# Fitting a helical minibinder to a cofactor biosynthesis protein

The starting design was a 68-residue helical minibinder that lay with its second and third helices against a dinitrogenase iron-molybdenum cofactor biosynthesis domain-containing protein from Campylobacterota. All structures and binding effects described here were computed, and none was tested by experiment.

Target sequence: MKVAIPVKMNKKDSAISPLFGHAKWFAFIENGNITIKQNPHDGGVQVVEWLLDEGIDVVITQHIGLKPFTLLQKMDVDVYYPGDSRITIDEAMQCFNQNRCEKITFDSIEKFARHKH

Starting binder: MTEQERIMNSLVARTRAAQAAGDKELAEKLISQLASHIRYTARNFKDAENQAAVRKHYRILVELIDAQ

The predicted pose of the binder on its target:
């Protein structure tokens, strides 16, 4: 299982980013290993295409637009909200692993697309 | 083009025809079939040509969804 998280810095102890498509960095977590890559795009749908190429299974994010969310869902990638606090990569992973993150659905997506409203 | 790309292109054309006919229910079913075939191709056909077709069809899928 491979998890993607938008993050603020190129550091394994970075805070997660409140941005998705415009986040400068993404953390990839697989088998307990954290790899951070620079986001090569500037837009939510293009970021999702890149993440899909990376073979991700899950996204943890504080915000996401309807179009990038729809593409992830159509590609069978689940999206989780870890709360609106300033938290680190490890804290977001603990939230997810302990089932404390909210799974984003088509019924709830408008709450997480606030940058578009 | 590959067999997988021909299948994806056929689903796109059928979706656009359903949308032009105002058949939103059929178009939504075809969009779901296209999404499934994109996932299947992405997972099972790792050669460069099929992977390029997958990336192209991510964008087409978004456009078809937006047209609904």
């Amino acid at each position: 299982m491979k998890v993607a998280i938008p993050v603020k810095m190129n550091k394994k102890d970075s805070a997660i980013s409140p941005l998705f498509g415009h986040a400068k960095w993404f953390a990839f977590i697989e088998n307990g290993n954290i790899t951070i890559k620079q986001n090569p795009h500037d837009g939510g749908v293009q970021v999702v295409e890149w993440l899909l190429d990376e073979g991700i299974d899950v996204v943890i994010t504080q915000h996401i637009g309807l179009k990038p969310f729809t593409l992830l869902q159509k590609m069978d990638v689940d999206v989780y909200y870890p709360g609106d606090s300033r938290i680190t990569i490890d804290e977001a992973m603990q939230c997810f692993n302990q089932n404390r993150c909210e799974k984003i659905t088509f019924d709830s997506i408008e709450k997480f697309a606030r940058h578009k409203h | 083009m590959t067999e997988q790309e021909r299948i994806m292109n056929s689903l796109v054309a059928r979706t656009r025809a359903a949308q032009a006919a105002g058949d939103k229910e059929l178009a939504e079913k075809l969009i779901s079939q296209l999404a499934s075939h994109i996932r299947y191709t992405a997972r099972n056909f790792k050669d460069a040509e099929n992977q390029a077709a997958v990336r192209k069809h991510y964008r087409i899928l978004v456009e078809l969804i937006d047209a609904q």

The binder's third helix covered a nonpolar patch on the target. Its Tyr58 rested against target Leu52, Leu71, Met75 and neighbouring Glu49, while its Val62 touched target Leu71. At the edges, binder Arg55 and Asp66 formed salt bridges with target Asp53 and Lys67, respectively. Both helices met target Lys74: binder Ala35, Leu61 and Ile65 lay against it, Glu28 paired with its charge, and Arg39 hydrogen-bonded to its backbone.

## The binder's second and third helices

With methionine in place of Val62 on the third helix, predicted affinity rose sharply. Valine had reached only target Leu71, whereas methionine also lay against Lys67 and Thr70. Its longer, flexible side chain probably covered surface that valine could not reach in this arrangement. Although binder Asp66 lost its packing against target Lys67, this mutant became the working design.

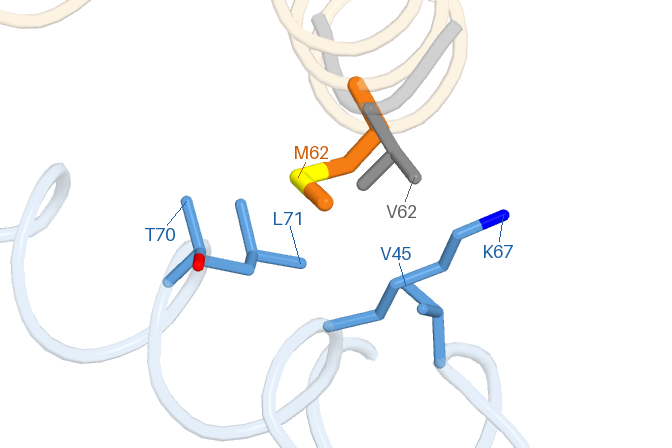
Methionine in place of Val62 beside target Val45, Lys67, Thr70 and Leu71, with the old side chain gray, the new one orange and target residues blue. Throughout, dashed lines are the polar contacts of just the one model drawn; only those that persist from model to model count as bonds in the text.

Aspartate in place of Glu28, on the second helix, left predicted affinity about level. In the working design the glutamate only grazed target Lys74, and the shorter aspartate made no lasting contact, so there was apparently little to lose. The mutation was not kept.

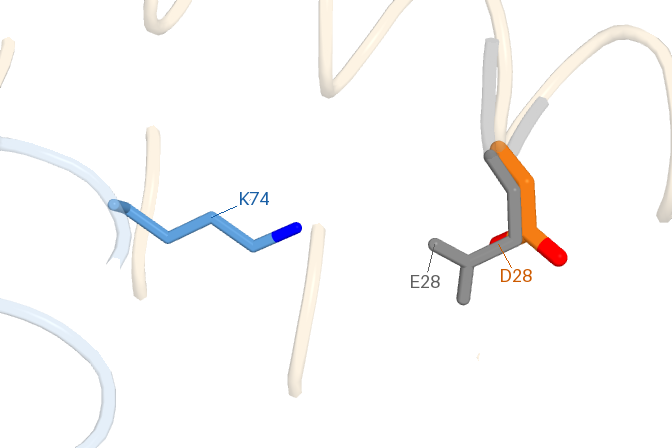
Aspartate in place of Glu28, with target Lys74.

A mutant with lysine in place of Arg55, phenylalanine in place of Tyr58 and valine in place of Ile65 came out far behind in the prediction. Lysine preserved the salt bridge to target Asp53, and phenylalanine added target Val45 and Val48 to the ring's neighbours. The smaller valine, however, scarcely reached target Thr70 and Lys74, while binder Leu61 lost target Lys74 and binder Met62 lost target Thr70. Looser packing along this end of the third helix may explain the loss, but this mutant alone could not assign the blame.

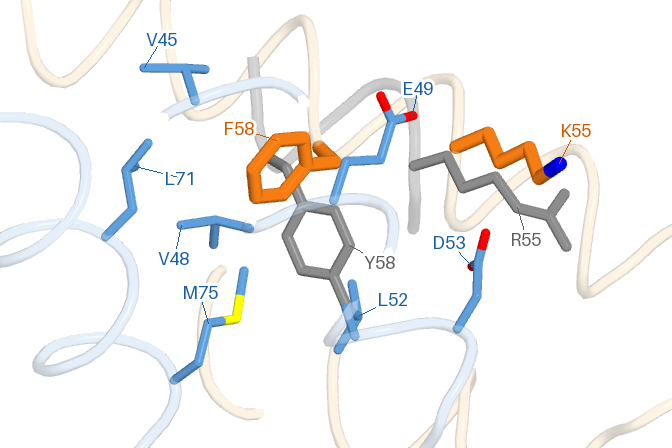
Phenylalanine in place of Tyr58 and lysine in place of Arg55, with target Val45, Val48, Glu49, Leu52, Asp53, Leu71 and Met75.

Glutamate in place of Lys29 was predicted to be harmless, without offering a gain. Neither side chain at this second-helix position held a contact with the target, which probably explains why reversing the charge mattered so little. The working design stayed as it was.

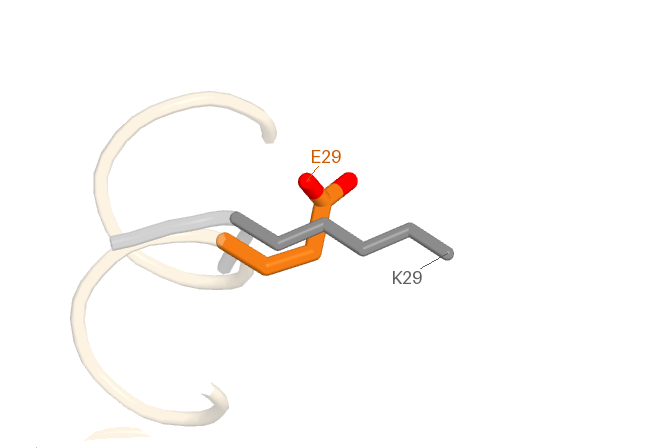
Glutamate in place of Lys29, with no target residue near enough to draw.

The modelled interface deteriorated greatly with asparagine in place of Arg39, phenylalanine in place of Arg43 and phenylalanine in place of Met62. The binder took up a different pose. Its Arg39 had bonded to the backbone of target Lys74 and leaned on Met75 and Asp76; asparagine instead bonded to the backbone of target Thr70 and touched Phe106. Binder Phe43 met target Lys74, and binder Phe62 kept target Lys67 and Leu71 but not Thr70. With the whole binder repositioned, the individual effects could not be separated.

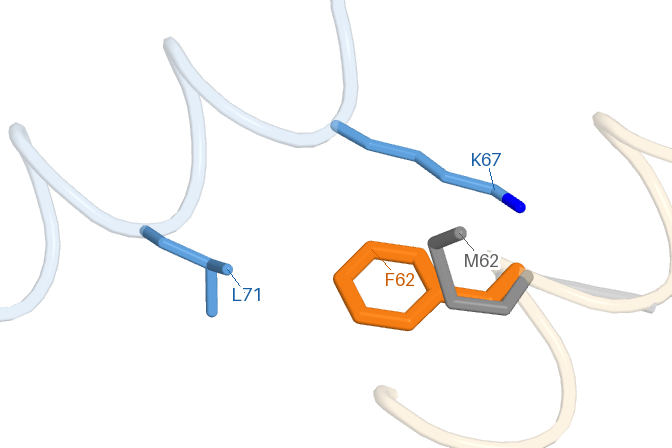
Phenylalanine in place of Met62 near target Lys67 and Leu71, with the old binder laid onto the new pose.

## Around the target's Leu71, Lys74 and Met75

On its own, phenylalanine in place of Tyr58 made predicted affinity fall steeply. The ring, now without its hydroxyl, kept its partners and added target Val48, and the second helix gained some contacts. Elsewhere, binder Arg55 lost its salt bridge to target Asp53, and binder Leu61 and Met62 came away from target Lys74 and Thr70, respectively. The cost therefore seemed to lie in how the rest of the third helix sat.

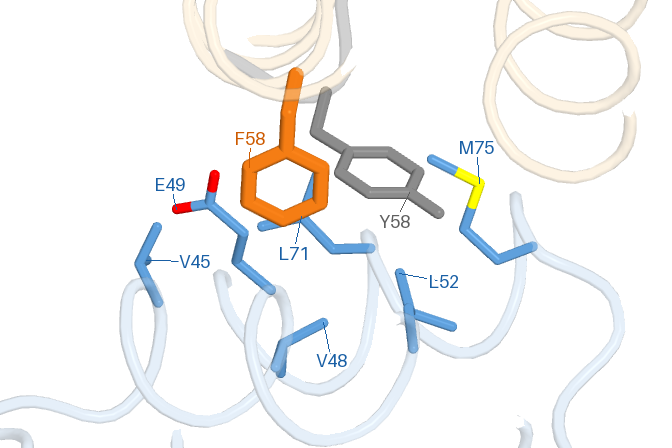
Phenylalanine in place of Tyr58, with target Val45, Val48, Glu49, Leu52, Leu71 and Met75.

Tyrosine in place of Met8, arginine in place of Gln51 and valine in place of Met62 had a strongly negative predicted effect. Binder position 8, on the first helix, had no stable target contact before or after, and Arg51 gained a salt bridge to target Asp53. Valine touched target Val45 and Leu71 but gave up Lys67 and Thr70. That reversal was the likeliest cause, since valine and methionine had already been compared on their own.

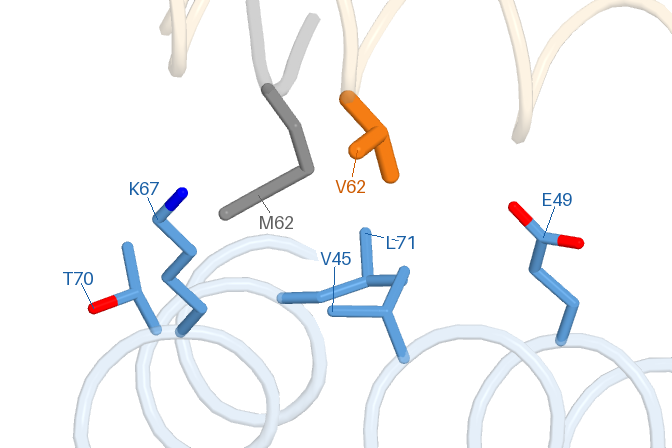
Valine in place of Met62, with target Val45, Glu49, Lys67, Thr70 and Leu71.

Together, valine in place of Ile38, glutamate in place of Met62 and leucine in place of Asp66 were predicted to be very harmful. The binder could not be placed reliably, so its new contacts were unknown. The old residues had supplied, in turn, packing against target Met75, packing around target Leu71 and a salt bridge to target Lys67. Shrinking one nonpolar side chain, charging another and removing an ion pair could each have contributed.

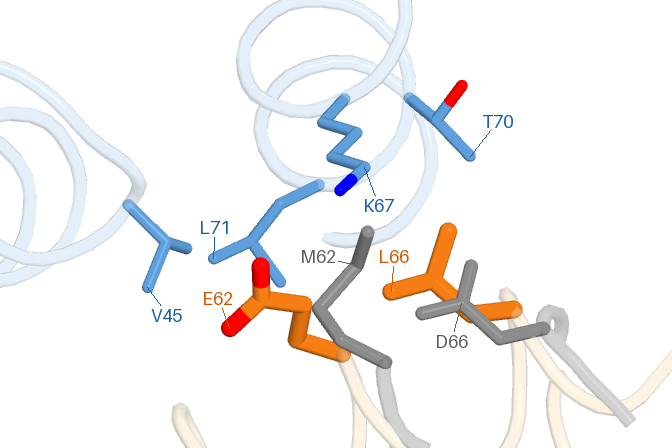
Glutamate in place of Met62 and leucine in place of Asp66, with target Val45, Lys67, Thr70 and Leu71.

Predicted affinity fell a long way with glycine in place of Ala35. Alanine had pressed against target Lys74 from the second helix, and the mutant gave no trustworthy pose. Glycine both removes a methyl group and tends to destabilize helices, and either effect might have mattered.

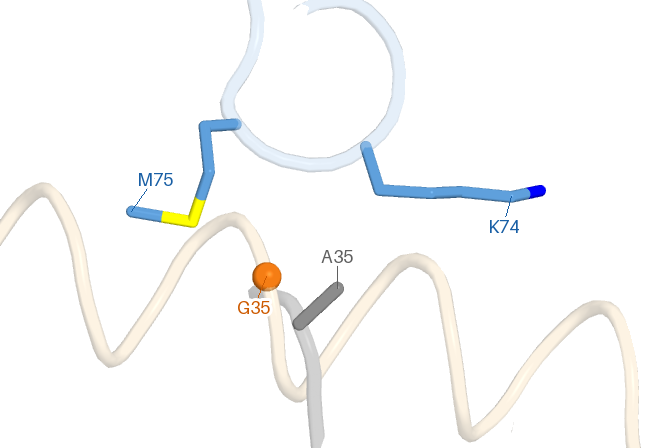
Glycine in place of Ala35, with target Lys74 and Met75.

Glutamine in place of Met62 came out far behind the working design in the prediction. It touched only target Val45, leaving methionine's partners Lys67, Thr70 and Leu71. Binder Tyr58 also lost target Leu71, and binder Leu61 lost target Lys74. Glutamine is about as long as methionine but ends in a polar amide, which suggested that reach alone was insufficient in this working design.

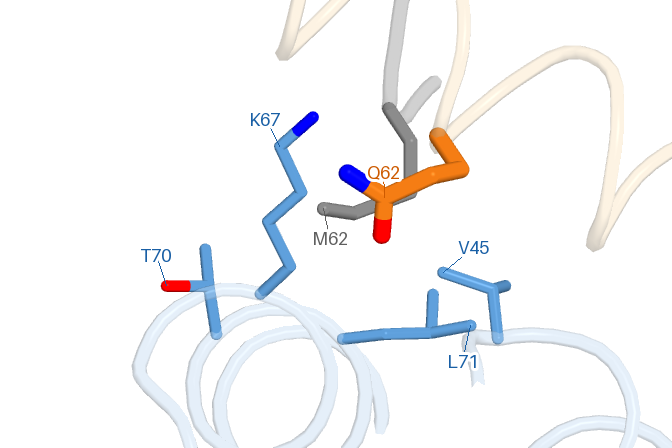
Glutamine in place of Met62, with target Val45, Lys67, Thr70 and Leu71.

With methionine in place of Gln51, phenylalanine in place of Tyr58 and glutamate in place of Asp66, the predicted effect was strongly negative. Binder Met51 found no steady partner, and Glu66 maintained the salt bridge to target Lys67. The ring exchanged target Leu52 for Val45 and Val48. Although binder Arg39 gained contacts, binder Met62 lost target Lys67 and Thr70, and binder Leu61 lost target Lys74, much like the loosening seen with phenylalanine alone.

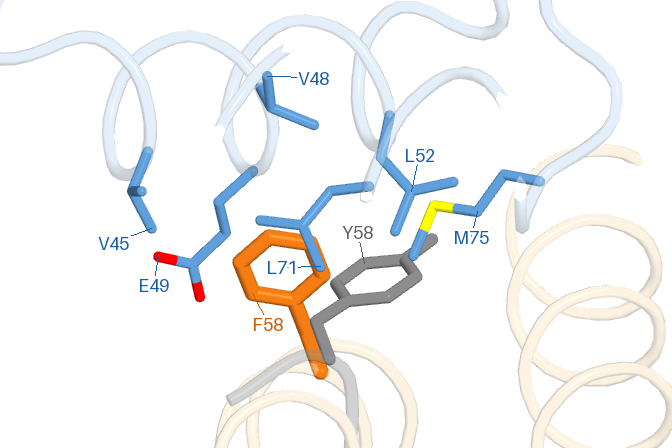
Phenylalanine in place of Tyr58, shown among target Val45, Val48, Glu49, Leu52, Leu71 and Met75.

With aspartate in place of Glu28, glycine in place of Ala35 and phenylalanine in place of Tyr58, the modelled interface improved greatly, and this mutant became the working design. Binder Asp28 formed a salt bridge with target Lys74, Gly35 only brushed the target, and Phe58 again traded target Leu52 for Val45 and Val48. Binder Ile31 settled against target Lys74, while binder Ser36 gained a backbone-to-backbone hydrogen bond with that lysine and a hydrogen bond to target Asp76. In exchange, binder Ile38, Arg55 and Leu61 lost target Met75, Asp53 and Lys74, respectively.

Singly, these mutations had been neutral or very harmful in the prediction, so the gain belonged to the combination. Perhaps glycine let the second helix approach the target backbone, in a position that needed support from the accompanying changes.

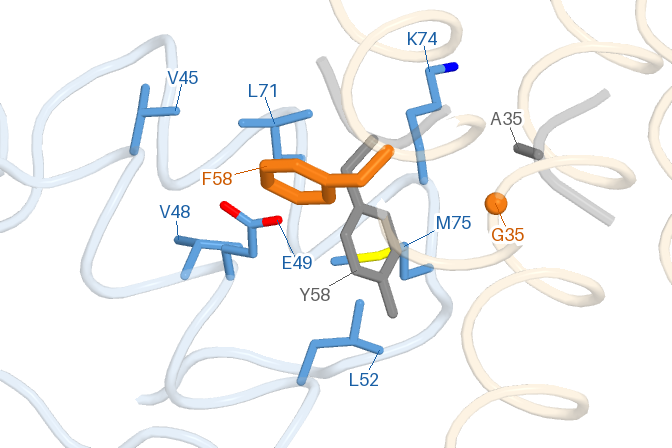
Phenylalanine in place of Tyr58 and glycine in place of Ala35, with target Val45, Val48, Glu49, Leu52, Leu71, Lys74 and Met75.

## The nonpolar patch and its polar rim

Arginine in place of Met62 left predicted affinity essentially unchanged and was not adopted. In the new working design, methionine lay against target Val45, Lys67 and Leu71. Arginine retained Val45 and Leu71, plausibly through the hydrocarbon part of its side chain. The salt bridges from binder Arg59 to target Glu49 and from binder Asp66 to target Lys67 disappeared, suggesting that neither was essential here.

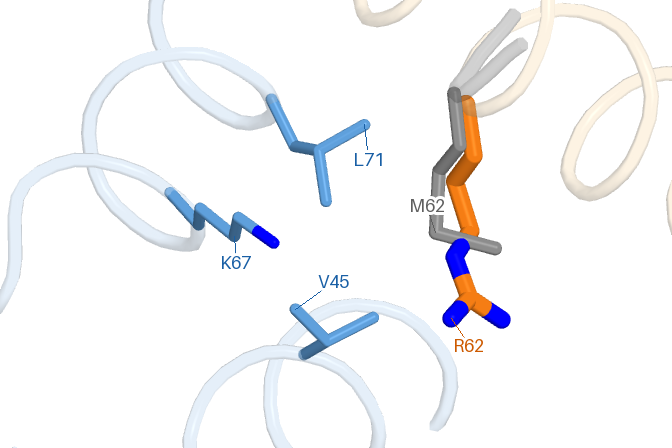
Arginine in place of Met62, with target Val45, Lys67 and Leu71.

Leucine in place of Gly35, methionine in place of Ser36 and lysine in place of Arg43 sent predicted affinity sharply down. No dependable pose emerged. In the working design, binder Gly35 and Ser36 sat beside target Lys74, and binder Arg43 bonded to the backbone of target Gly55 and paired with Asp57. Bulkier residues may have blocked the second helix's close approach, and lysine may have been a poor substitute for arginine's hydrogen bonding.

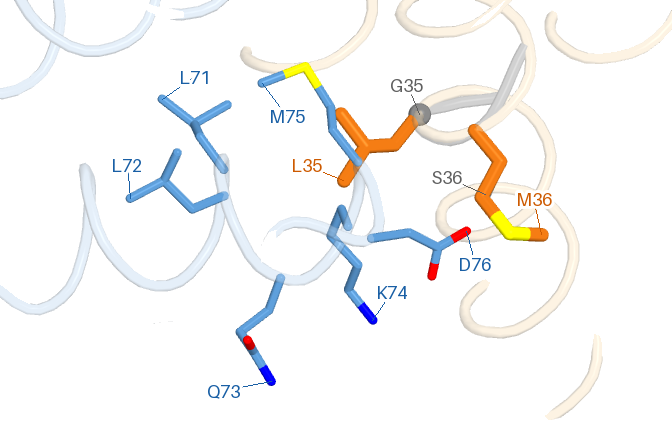
Leucine in place of Gly35 and methionine in place of Ser36, laid onto the earlier design's pose beside target Leu71, Leu72, Gln73, Lys74, Met75 and Asp76.

The predicted effect of tyrosine in place of Arg59 was neutral. At this third-helix position, a salt bridge to target Glu49 gave way to a hydrogen bond and packing with the same residue, apparently a fair exchange. Binder Arg39 lost its bond to the backbone of target Met75, and binder Met62 lost target Leu71. The working design kept arginine.

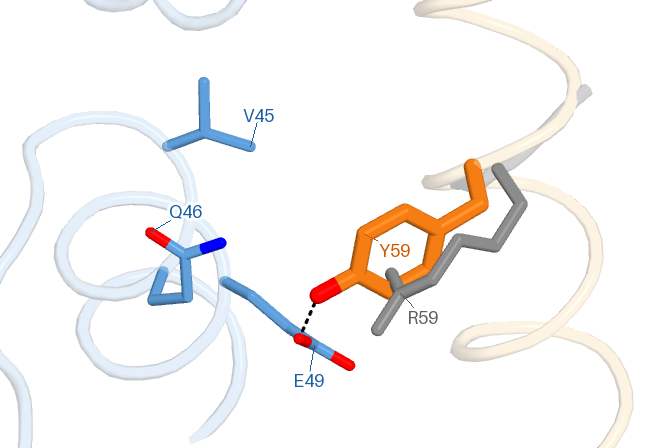
Tyrosine in place of Arg59, with target Val45, Gln46 and Glu49.

Isoleucine in place of Met62 was predicted to be harmless but brought no advantage, so methionine stayed. The shorter, branched side chain held target Leu71 and let go of Val45 and Lys67. Reach seemed to matter less than before, possibly because the second helix now carried more of the interface.

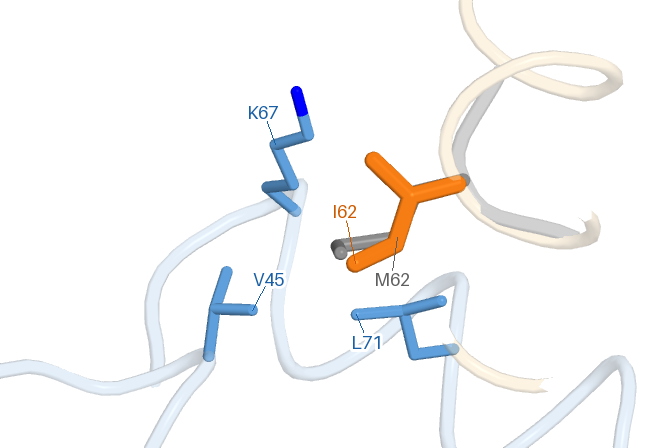
Isoleucine in place of Met62, with target Val45, Lys67 and Leu71.

Asparagine in place of Phe58, tryptophan in place of Met62 and asparagine in place of Ile65 made the modelled interface deteriorate severely. The binder shifted, with its Trp62 occupying much of the phenylalanine's former site. Binder Asn58 hydrogen-bonded to target Asp53 and the backbone of Leu52, and binder Asn65 to the backbone of target Lys74. Meanwhile, binder Asp28, Ile31 and Ser36 lost their interactions with that lysine. The new polar bonds apparently could not make up for the disrupted arrangement.

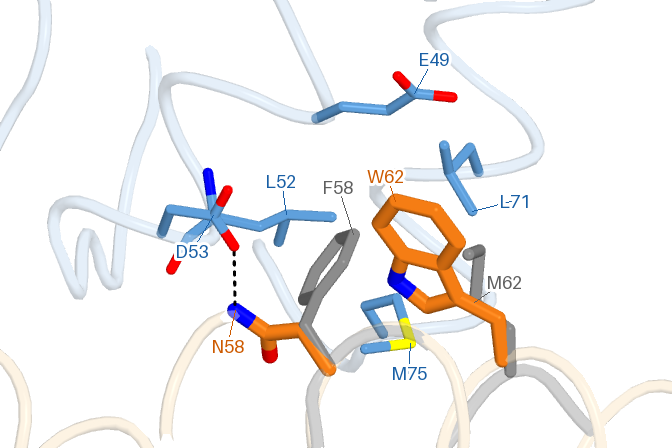
Asparagine in place of Phe58 and tryptophan in place of Met62 near target Glu49, Leu52, Asp53, Leu71 and Met75, with the old binder laid onto the new pose.

A mutant with tyrosine in place of Phe58, tyrosine in place of Arg59 and valine in place of Met62 came out about even in the prediction and was not carried forward. Binder Tyr58 kept the ring's packing and added hydrogen bonds to the backbone of target Val45 and Glu49. Binder Tyr59 and Arg55 also engaged target Glu49, while binder Val62 touched only target Leu71. The added bonds may have offset lost packing, or the smaller residue may simply have been tolerated in this setting.

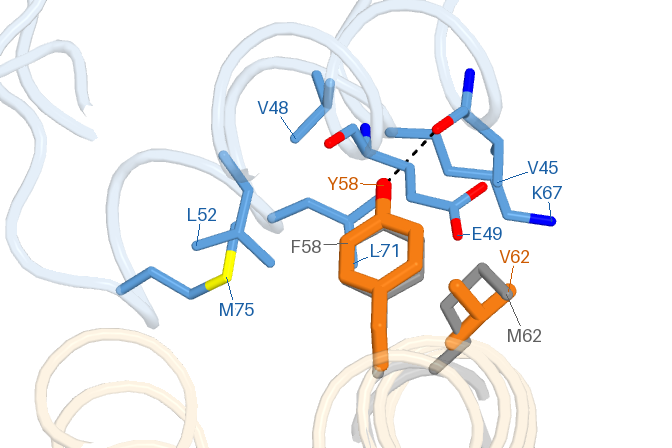
Tyrosine in place of Phe58 and valine in place of Met62, with target Val45, Val48, Glu49, Leu52, Lys67, Leu71 and Met75.

## The interface as a whole

The best design carried aspartate in place of Glu28, glycine in place of Ala35, phenylalanine in place of Tyr58 and methionine in place of Val62. It came out far ahead of the start in the prediction, with a confidently modelled interface.

Final binder: MTEQERIMNSLVARTRAAQAAGDKELADKLISQLGSHIRYTARNFKDAENQAAVRKHFRILMELIDAQ

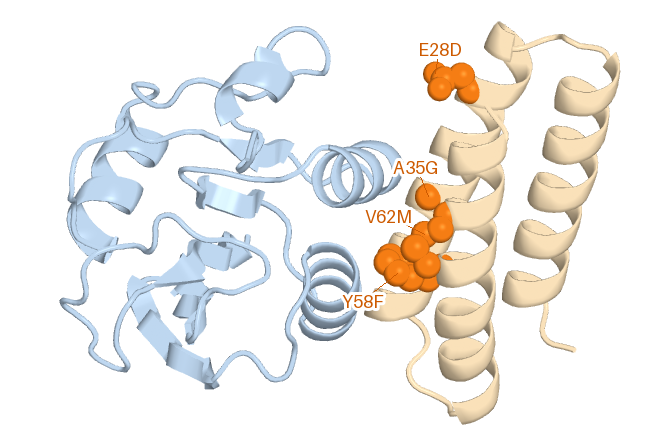
The final complex, with the target pale blue, the binder pale orange and the side chains that differ from the start as orange spheres.

On the binder's third helix, the predictions favored an aromatic ring at position 58 over target Val45, Val48, Leu71 and Met75, supported by nonpolar residues at binder positions 61 and 65. Methionine at 62 served in both working designs, although the later one also accepted isoleucine or arginine. The rim salt bridges from binder positions 59 and 66 appeared dispensable.

On the second helix, the favored arrangement placed binder Asp28, Ile31 and Ser36 around target Lys74, with binder Arg39 and Arg43 gripping target Asp57 and nearby loop backbone. Glycine at 35 and phenylalanine at 58 were favored only in combination, alongside Asp28, and each was predicted to be harmful alone. The predictions also argued against glutamine at 62 in the earlier working design, and against combinations that crowded positions 35 and 36, removed the arginines at 39 and 43, or put small polar residues at 58 and 65.